# Side-chain changes in a minibinder against a bacterial thioesterase

The site on this bacterial thioesterase posed a mixed chemical problem. Nonpolar side chains from a helix and neighboring strands lay among acidic and basic groups and exposed backbone. A binder covering such a surface has to shield the greasy parts from water while offering partners to any polar groups it buries. The candidate here was a 71-residue minibinder that met the site with two helices.

Target sequence: MDKIINLNTFRHSIKVKVRFHEVDMMSVVNNAIYFTYFEDARVKYLQDLKAKYKLDEVMSNDSFFIMAHNEIDYLIPAQFDDDLIVHTKIEWIKNTSFGFKHIILNEKTGATIAIGGGVFVHIKLSTKEKQDLPESLIMAIQNFESEAQKI

Starting binder sequence: SRRAERQSYLRRLAESLKLFMWLLGPSPAARRMTRELAEFLREIVEEEFPGDDGRADSREFFRFLDRAAAQ

The two are predicted to dock like this:
């Protein structure tokens, strides 16, 4: 039974085609592979955010984001040659961390394949300690995500 | 389990480094920061799992760190 998912708050997505080497003998995607779909989506999300809001300097020197948490709910198995849409948003922001949310849909059927998320913590490389998120990054995320909520 | 927890932890660290390298691209500054980061990740894994460097998944993770640092 699929959960009802409100996609109106998601402004970012990528398309993924399930490859032969990603499936098992039953032609369904190996559970660990779903995390690579999320990884691809997060990379694209952050690249797009960085380009749109000119965050080059902020996301380079002495800044690192370490993943403190990663999660997934498997709802409907994806199969070989499926076309998937991976929706991504940043669901929340705290002082030194932020959380991603992901939804994977089958493009043809509209079925929800998986739901996931991940938490990143901002680290200052020179001190190896948590540090506050840069204000320009917080503002960029807030602007991008608030526009998604305006339908 | 402790094994599943360690595997999850190493996977999260590996993804963190891959994302960082991807976002920064190939520059001398990015390579220096990547070397520093690889050293940092090694330190926190050794603190979290002291004496665990003989396991296959830990060795694979440390080899990944070495490859990243060598770029």
């Amino acid at each position: 039974m699929d959960k009802i998912i409100n996609l109106n708050t998601f402004r970012h997505s990528i398309k993924v085609k399930v490859r032969f080497h990603e499936v098992d003998m039953m032609s369904v995607v190996n559970n660990a592979i779903y995390f690579t779909y999320f990884e691809d989506a997060r990379v694209k999300y952050l690249q797009d955010l960085k380009a749109k809001y000119k965050l080059d300097e902020v996301m380079s020197n002495d800044s690192f984001f370490i993943m403190a948490h990663n999660e997934i709910d498997y709802l409907i198995p994806a199969q070989f040659d499926d076309d998937l849409i991976v929706h991504t948003k940043i669901e929340w922001i705290k002082n030194t961390s932020f959380g991603f949310k992901h939804i994977i849909l089958n493009e043809k059927t509209g079925a929800t394949i998986a739901i996931g998320g991940g938490v990143f913590v901002h680290i200052k490389l020179s001190t190896k300690e948590k540090q506050d998120l840069p204000e320009s990054l917080i503002m960029a995320i807030q602007n991008f995500e608030s526009e998604a909520q305006k339908i | 389990s402790r094994r599943a927890e360690r595997q999850s932890y190493l996977r999260r660290l590996a993804e963190s480094l891959k994302l960082f390298m991807w976002l920064l691209g190939p520059s001398p500054a990015a390579r220096r920061m990547t070397r520093e980061l690889a050293e940092f990740l090694r330190e926190i894994v050794e603190e979290e799992f002291p004496g665990d460097d003989g396991r296959a998944d830990s060795r694979e993770f440390f080899r990944f760190l070495d490859r990243a640092a060598a770029q």

Computation, not experiment, lay behind every structure and every effect on binding described here. Each mutant was made from the best design so far and compared with it.

1. The phenylalanine 40 to lysine mutant showed poorer predicted binding. Phe40, on the binder's second helix, had rested against target Lys128, and with lysine there the binder could not be placed reliably. An aromatic ring can lie along the hydrocarbon stem of a lysine, whereas a second lysine brings a like charge, so lost packing and repulsion were both plausible causes. The starting design was kept.

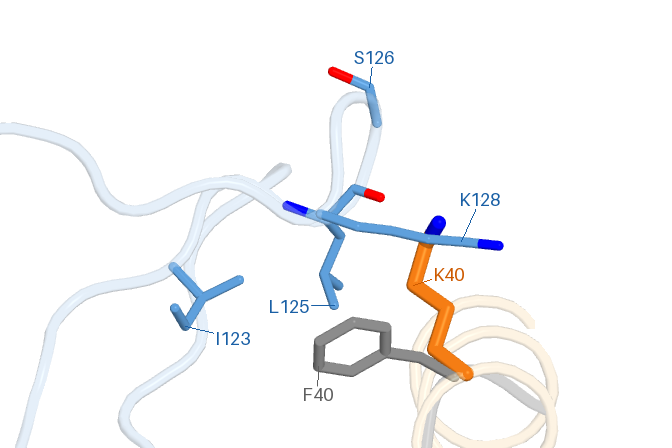
Phenylalanine 40 to lysine, laid onto the earlier design's pose, with the old side chain gray, the new one orange, and target Ile123, Leu125, Ser126 and Lys128 blue. Throughout, dashed lines are the polar contacts of just the one model drawn; some don't hold up in repeat predictions, and the text doesn't count them.

2. Introduced into the starting design, tryptophan 22 to arginine produced a predicted gain in binding. Trp22, on the first helix, had packed against target Val43 and Gln47 and hydrogen-bonded to the latter. Arg22 gave up Gln47, kept Val43 and formed a salt bridge with target Asp40, while binder Glu15 gained a hydrogen bond to target Asn70. Arginine probably suited this spot because its stem could cover the valine while its charged tip reached the acid. This mutant became the best design so far.

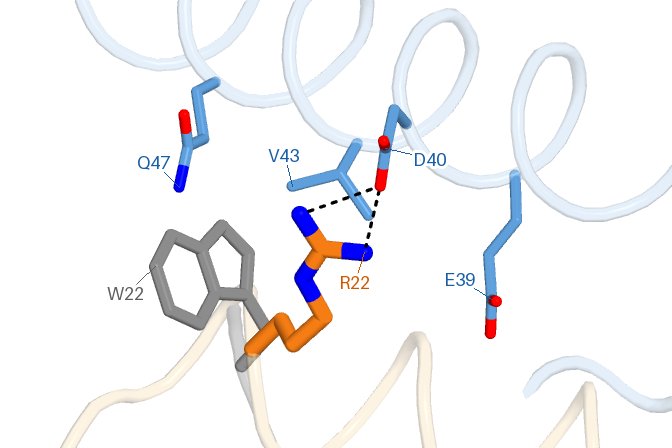
Tryptophan 22 to arginine, with target Glu39, Asp40, Val43 and Gln47.

3. With lysine 18 to asparagine and leucine 23 to lysine, the modelled interface became far weaker, and no dependable pose emerged. On the first helix, Lys18 had only grazed target Glu39, but Leu23 had packed against target Leu46 and Gln47, its backbone hydrogen-bonded to Lys50. Putting a charge into that packed position seemed the likelier problem, although the changes were not tested separately. Neither was kept.

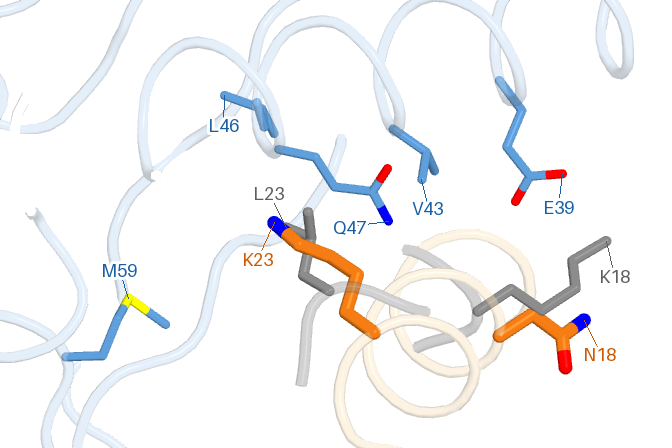
Leucine 23 to lysine and lysine 18 to asparagine, with target Glu39, Val43, Leu46, Gln47 and Met59.

4. Changing serine 8 to asparagine and leucine 24 to alanine left the design a stronger predicted binder. Early in the first helix, Ser8 had lacked a steady partner, whereas the longer Asn8 hydrogen-bonded to target Asn70. At the other end, Leu24 had leaned on target Ser60, and Ala24 merely brushed Met59. Binder Arg11 and Met33 picked up target Phe35 and Leu125, respectively, though Met33 left Ser60. Binder Arg12 also lost a hydrogen bond to the target's Ala68 backbone, and binder Glu15 lost its bond to Asn70. The gain could not be assigned to either change alone, and both were carried forward.

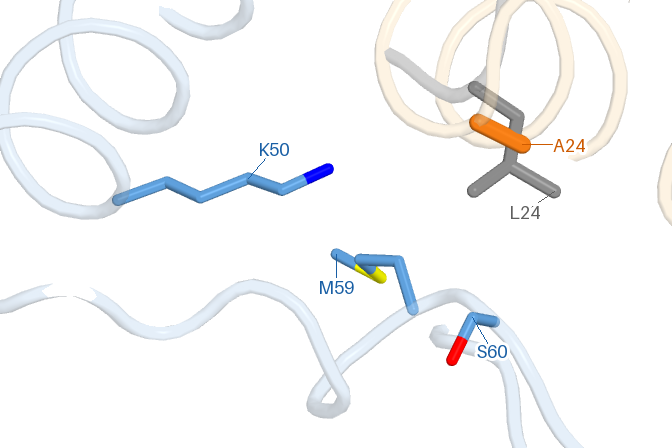
Leucine 24 to alanine, with target Lys50, Met59 and Ser60.

5. The glutamate 43 to tryptophan mutant showed essentially unchanged predicted binding. Glu43, on the second helix, had formed a salt bridge with target Lys128, and Trp43 found no lasting contact. The bridge apparently contributed little, as often happens when water competes for both charges. Glutamate was retained.

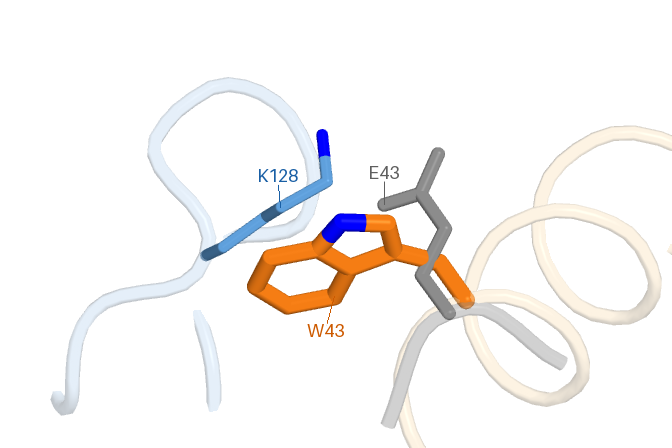
Glutamate 43 to tryptophan, with target Lys128.

6. Introduced together, glutamate 15 to histidine and serine 16 to tryptophan produced a large loss in predicted binding, leaving the binder's placement uncertain. In the middle of the first helix, Glu15 had packed against target Glu39 and Met67 and paired with Arg42, despite the like charge of Glu39 nearby. Ser16 had sat against target Ile66 and hydrogen-bonded to the Met67 backbone. Histidine could not replace the negative charge, and tryptophan probably needed more room than serine had left. Both changes were discarded.

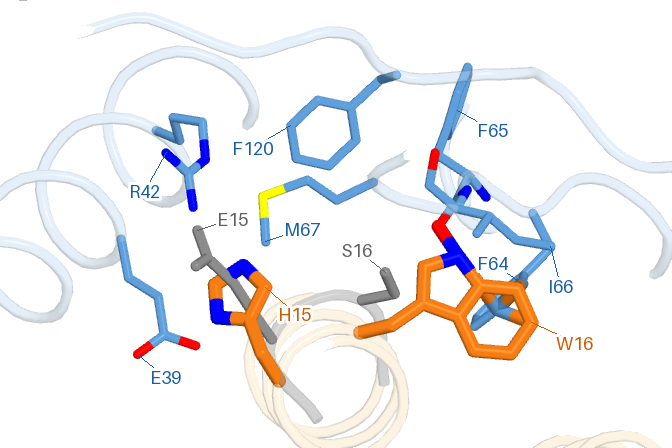
Serine 16 to tryptophan and glutamate 15 to histidine, with target residues including Glu39, Arg42, Ile66 and Met67.

7. With serine 16 to isoleucine and glutamate 36 to leucine, the computed interface became much weaker and had no trustworthy pose. Glu36, on the second helix, had made only glancing contact with target Leu125. Suspicion therefore fell mainly on position 16, where isoleucine removed the hydroxyl that could bond to the target's Met67 backbone and added a bulky branch near the strand. That remained an inference, and neither change was kept.

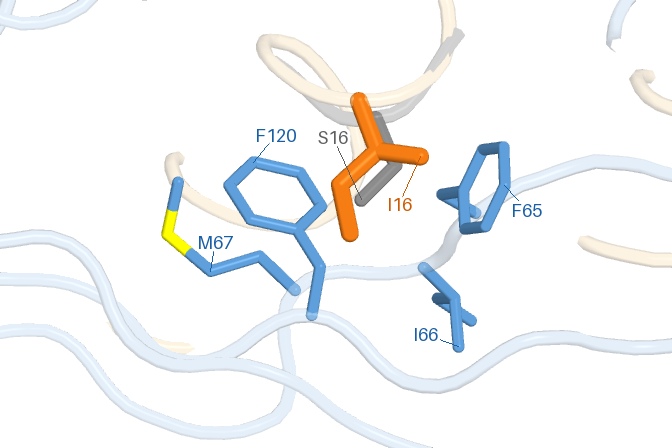
Serine 16 to isoleucine, laid onto the earlier design's pose, with target Phe65, Ile66, Met67 and Phe120.

8. Changing phenylalanine 20 to histidine and alanine 24 to leucine left the design a weaker predicted binder. Phe20, on the first helix, had packed against target Phe64. His20 kept that contact, added target Met59 and Phe65, and hydrogen-bonded to the Phe65 backbone, while Leu24 settled against Met59. These richer contacts did not explain the loss. Stripping water from the polar histidine may have cost more than it returned, or restoring leucine may have hurt. The pair was dropped.

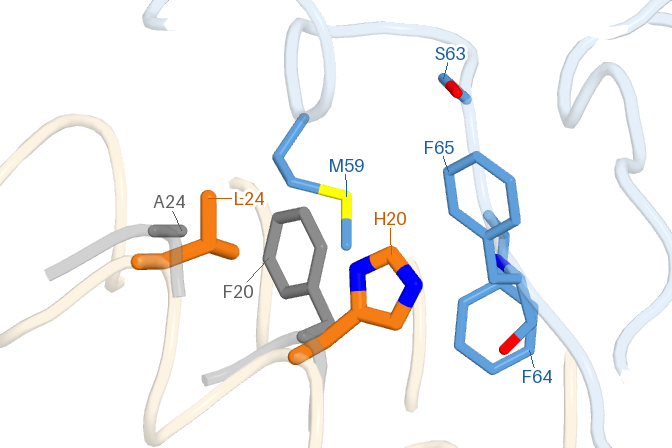
Phenylalanine 20 to histidine and alanine 24 to leucine, with target Met59, Ser63, Phe64 and Phe65.

9. The arginine 12 to glutamate mutant showed poorer computed binding. From the first helix, Arg12 had stretched along the target strand from Met67 to Asn70 and hydrogen-bonded to the Met67 backbone. Glu12 lost that bond and the contact with target Ala68, bonding to the Asn70 backbone instead. The strand seemed to prefer arginine's reach and its ability to donate hydrogen bonds to a backbone carbonyl, which a carboxylate cannot do. Arg12 stayed.

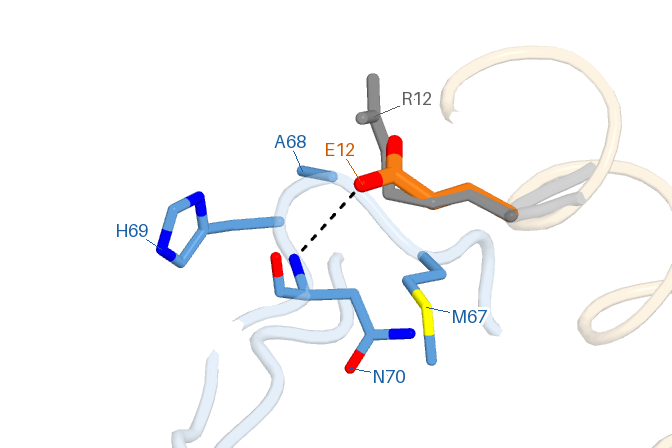
Arginine 12 to glutamate, with target Met67, Ala68, His69 and Asn70.

10. Introduced into the best design so far, glutamate 15 to arginine and leucine 23 to alanine produced a steep loss in predicted binding. No reliable complex was obtained. The first change put a positive charge where Glu15 had paired with target Arg42, and the second removed most of a side chain that had covered target Leu46, Gln47 and Met59. Either repulsion or lost packing could have been responsible, and both changes were set aside.

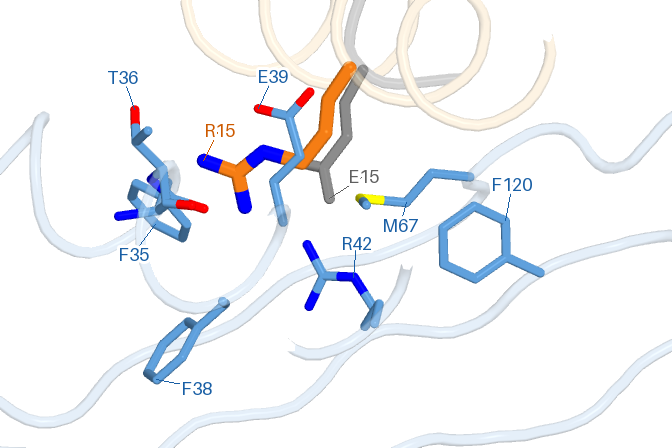
Glutamate 15 to arginine, laid onto the earlier design's pose, with target residues including Phe35, Glu39, Arg42 and Met67.

11. With leucine 41 to tyrosine, the modelled interface became far weaker, and the binder lacked a well-defined pose. Leu41, on the second helix, had only skimmed target Ile66 in the best design so far, too light a contact to explain so large an effect. The bigger, hydroxyl-bearing ring may have crowded the target strand or disturbed the packing between the binder's own helices. Leucine was retained.

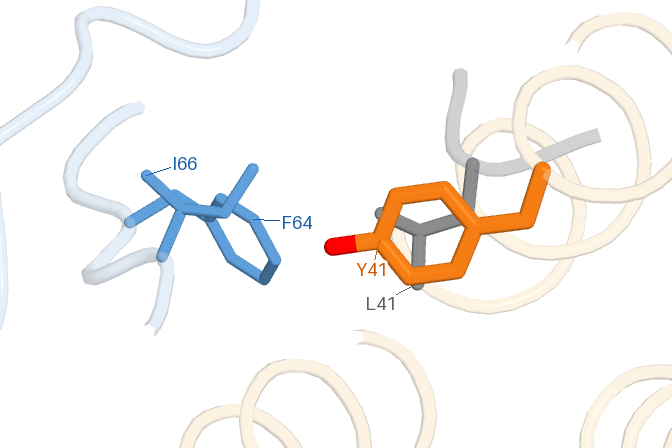
Leucine 41 to tyrosine, with target Phe64 and Ile66.

12. Changing lysine 18 to arginine and leucine 37 to isoleucine left the design a stronger predicted binder. Lys18 had by then formed a salt bridge with target Glu39, and Arg18 preserved it while also packing against that residue. On the second helix, Ile37 met target Phe64 and Leu125 just as Leu37 had. Arginine's broad guanidinium group or isoleucine's different branching may have improved the fit, but their effects could not be separated. Both entered the best design so far.

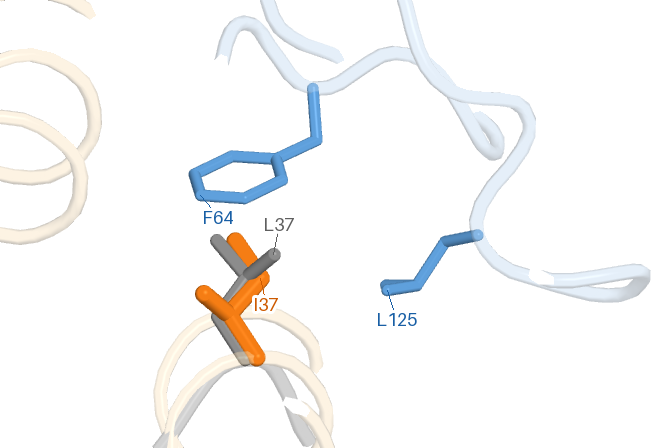
Leucine 37 to isoleucine, with target Phe64 and Leu125.

13. The mutant combining alanine 24 to serine with methionine 33 to glutamine showed about the same predicted binding. Met33, on the second helix, had lain across target loop residues Ser60, Asn61 and Asp62. Gln33 instead hydrogen-bonded to the Ser60 backbone and packed against target Leu125. Ser24 traded a faint contact with target Met59 for faint ones with Lys50 and Ser60, and binder Leu23 lost its packing against Met59. Gains and losses may have balanced, and neither change was adopted.

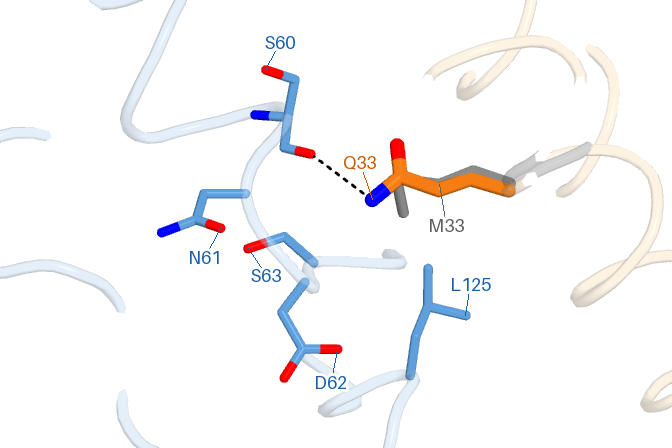
Methionine 33 to glutamine, with target Ser60, Asn61, Asp62, Ser63 and Leu125.

14. Introduced together, glutamate 15 to lysine and phenylalanine 20 to valine produced a large loss in computed binding, with no convincing placement on the target. Lysine again put a positive charge in place of the partner of target Arg42. Valine was probably too short to cover target Met59 and Phe64 as Phe20 had, and it is also less comfortable in a helix. Each was a credible cause, and neither was kept.

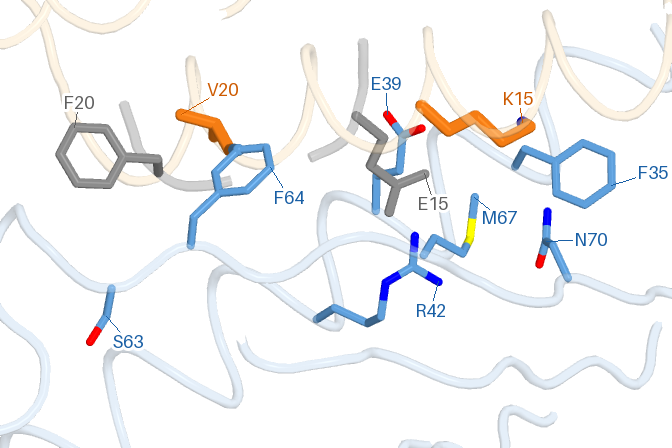
Glutamate 15 to lysine and phenylalanine 20 to valine, with target residues including Glu39, Arg42, Phe64 and Met67.

15. With methionine 33 to phenylalanine and isoleucine 37 to valine, the predicted interface became neither appreciably stronger nor weaker. Phe33 held on to target Asn61 and Asp62 but not Ser60, and the smaller Val37 still reached target Phe64 and Leu125. This stretch of the second helix appeared to tolerate some variation in nonpolar size, unless opposing effects had cancelled. Met33 and Ile37 remained.

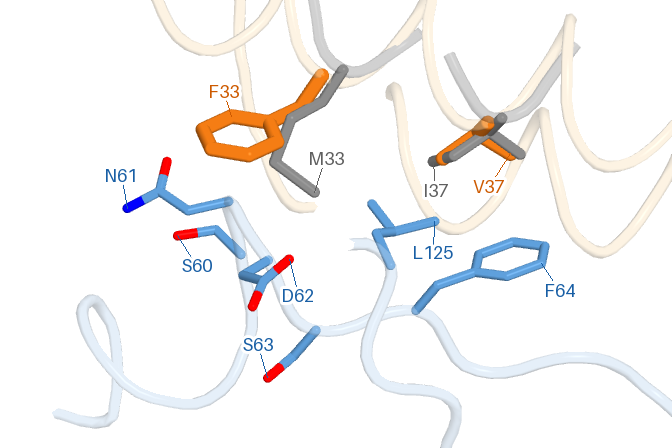
Methionine 33 to phenylalanine and isoleucine 37 to valine, with target Ser60 through Phe64 and Leu125.

16. Changing arginine 12 to histidine and phenylalanine 40 to glutamate left the design a far weaker predicted binder. His12 touched target Met67 and His69 but lost Ala68, Asn70 and the bond to the Met67 backbone. Phe40 had by then nestled among target Phe64, Ile123, Leu125 and Lys128, whereas Glu40 packed only against Leu125 and formed a salt bridge with Lys128. Binder Ile44 also reached Lys128, but binder Asn8 and Arg11 let go of target Asn70 and Phe35, respectively. The new ion pair apparently could not offset losses along both helices, and the mutant was discarded.

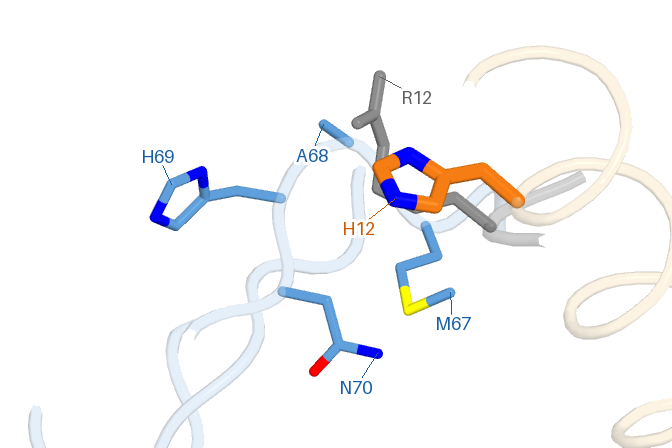
Arginine 12 to histidine, with target Met67, Ala68, His69 and Asn70.

17. The mutant combining glutamate 15 to arginine with isoleucine 37 to tyrosine showed much poorer predicted binding and could not be positioned with confidence. Arg15 might have been expected to welcome target Glu39, but it would also have faced Arg42, the former partner of Glu15. Tyrosine may meanwhile have overfilled the space that Ile37 occupied beside target Phe64 and Leu125. Neither change went forward.

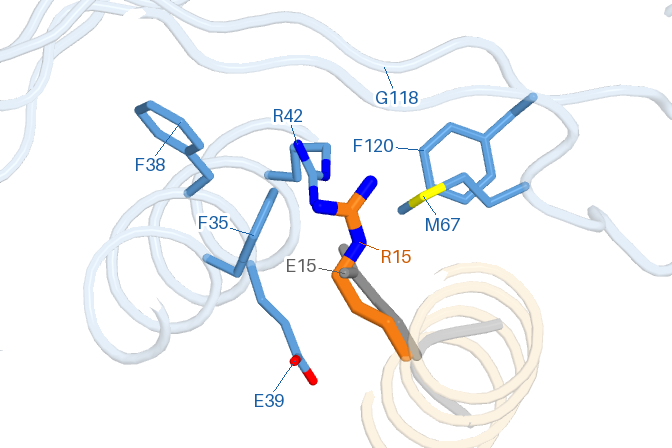
Glutamate 15 to arginine, laid onto the earlier design's pose, with target residues including Glu39, Arg42, Met67 and Phe120.

18. Introduced into the best design so far, arginine 11 to glutamate and alanine 24 to glutamine produced little net change in predicted binding. Arg11, on the first helix, had rested on target Phe35, while Glu11 had no consistent partner. Gln24, like alanine, only brushed target Met59. Both positions seemed peripheral, given that even a charge reversal was tolerated here. The design stayed as it was.

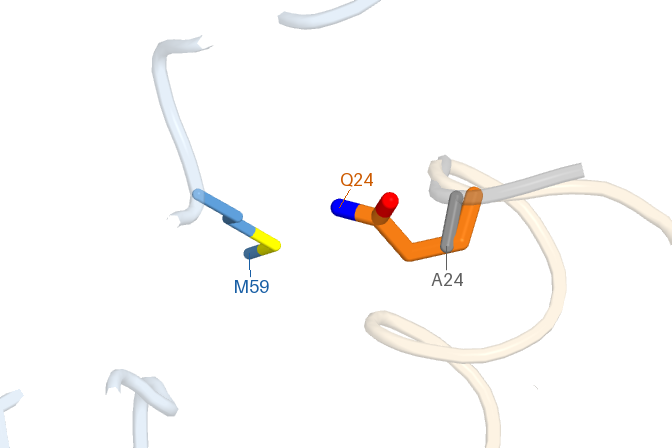
Alanine 24 to glutamine, with target Met59.

19. With arginine 11 to methionine and serine 16 to glutamate, the modelled interface became far weaker, and its geometry was unresolved. Arg11's contact with target Phe35 had appeared dispensable in the previous mutant, which pointed toward position 16. Ser16 had fitted against target Phe64 and Ile66 while bonding to the Met67 backbone, and glutamate would probably have forced both bulk and charge into that space. Neither change was kept.

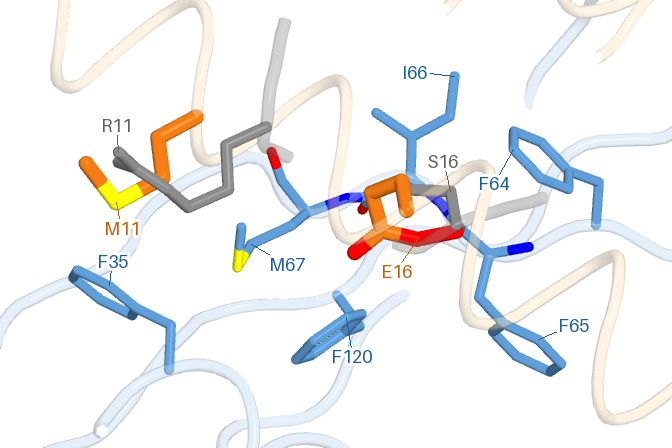
Serine 16 to glutamate and arginine 11 to methionine, with target residues including Phe35, Phe64, Ile66 and Met67.

The best design overall was mutant 12, which carried serine 8 to asparagine, lysine 18 to arginine, tryptophan 22 to arginine, leucine 24 to alanine and leucine 37 to isoleucine. It was predicted to bind far better than the starting design, and its interface was modelled with confidence.

Final binder sequence: SRRAERQNYLRRLAESLRLFMRLAGPSPAARRMTREIAEFLREIVEEEFPGDDGRADSREFFRFLDRAAAQ

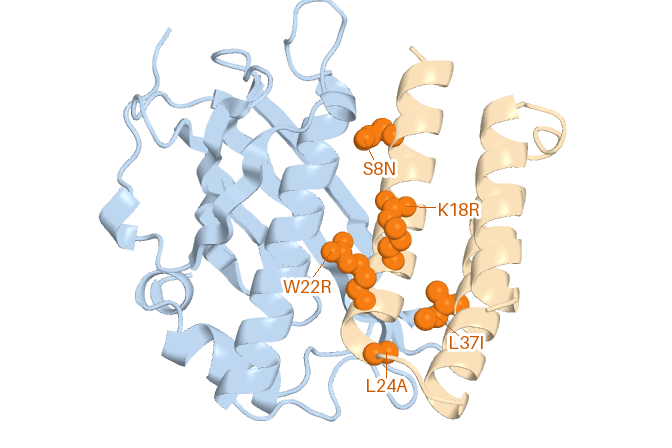
The whole final complex, with the target pale blue, the binder pale orange, and the side chains that differ from the start as orange spheres.

Against this target, the predictions favored a first helix with closely matched polar groups: a long hydrogen-bond donor at binder position 12 and a small serine at 16 for the target's Met67 backbone, and an acid at 15 for target Arg42. Arginine at 22 suited the acidic patch of target Glu39 and Asp40, and it was the only gain traced to a single change. Binder Asn8 and Arg18, which reached target Asn70 and Glu39, each arrived as half of a favorable pair.

The predictions also favored nonpolar cover around those groups. Binder Leu19, which was never varied, and Leu23 lay against the target helix around Leu46, while binder Phe20, Ile37, Phe40 and Leu41 gathered around target Phe64. Binder positions 11, 24, 33 and 43 allowed more freedom. Single changes argued against glutamate at 12, lysine at 40 and tyrosine at 41. Paired changes argued, less directly, for avoiding a positive charge at 15, a large side chain at 16, and smaller or more polar replacements at 20 and 23.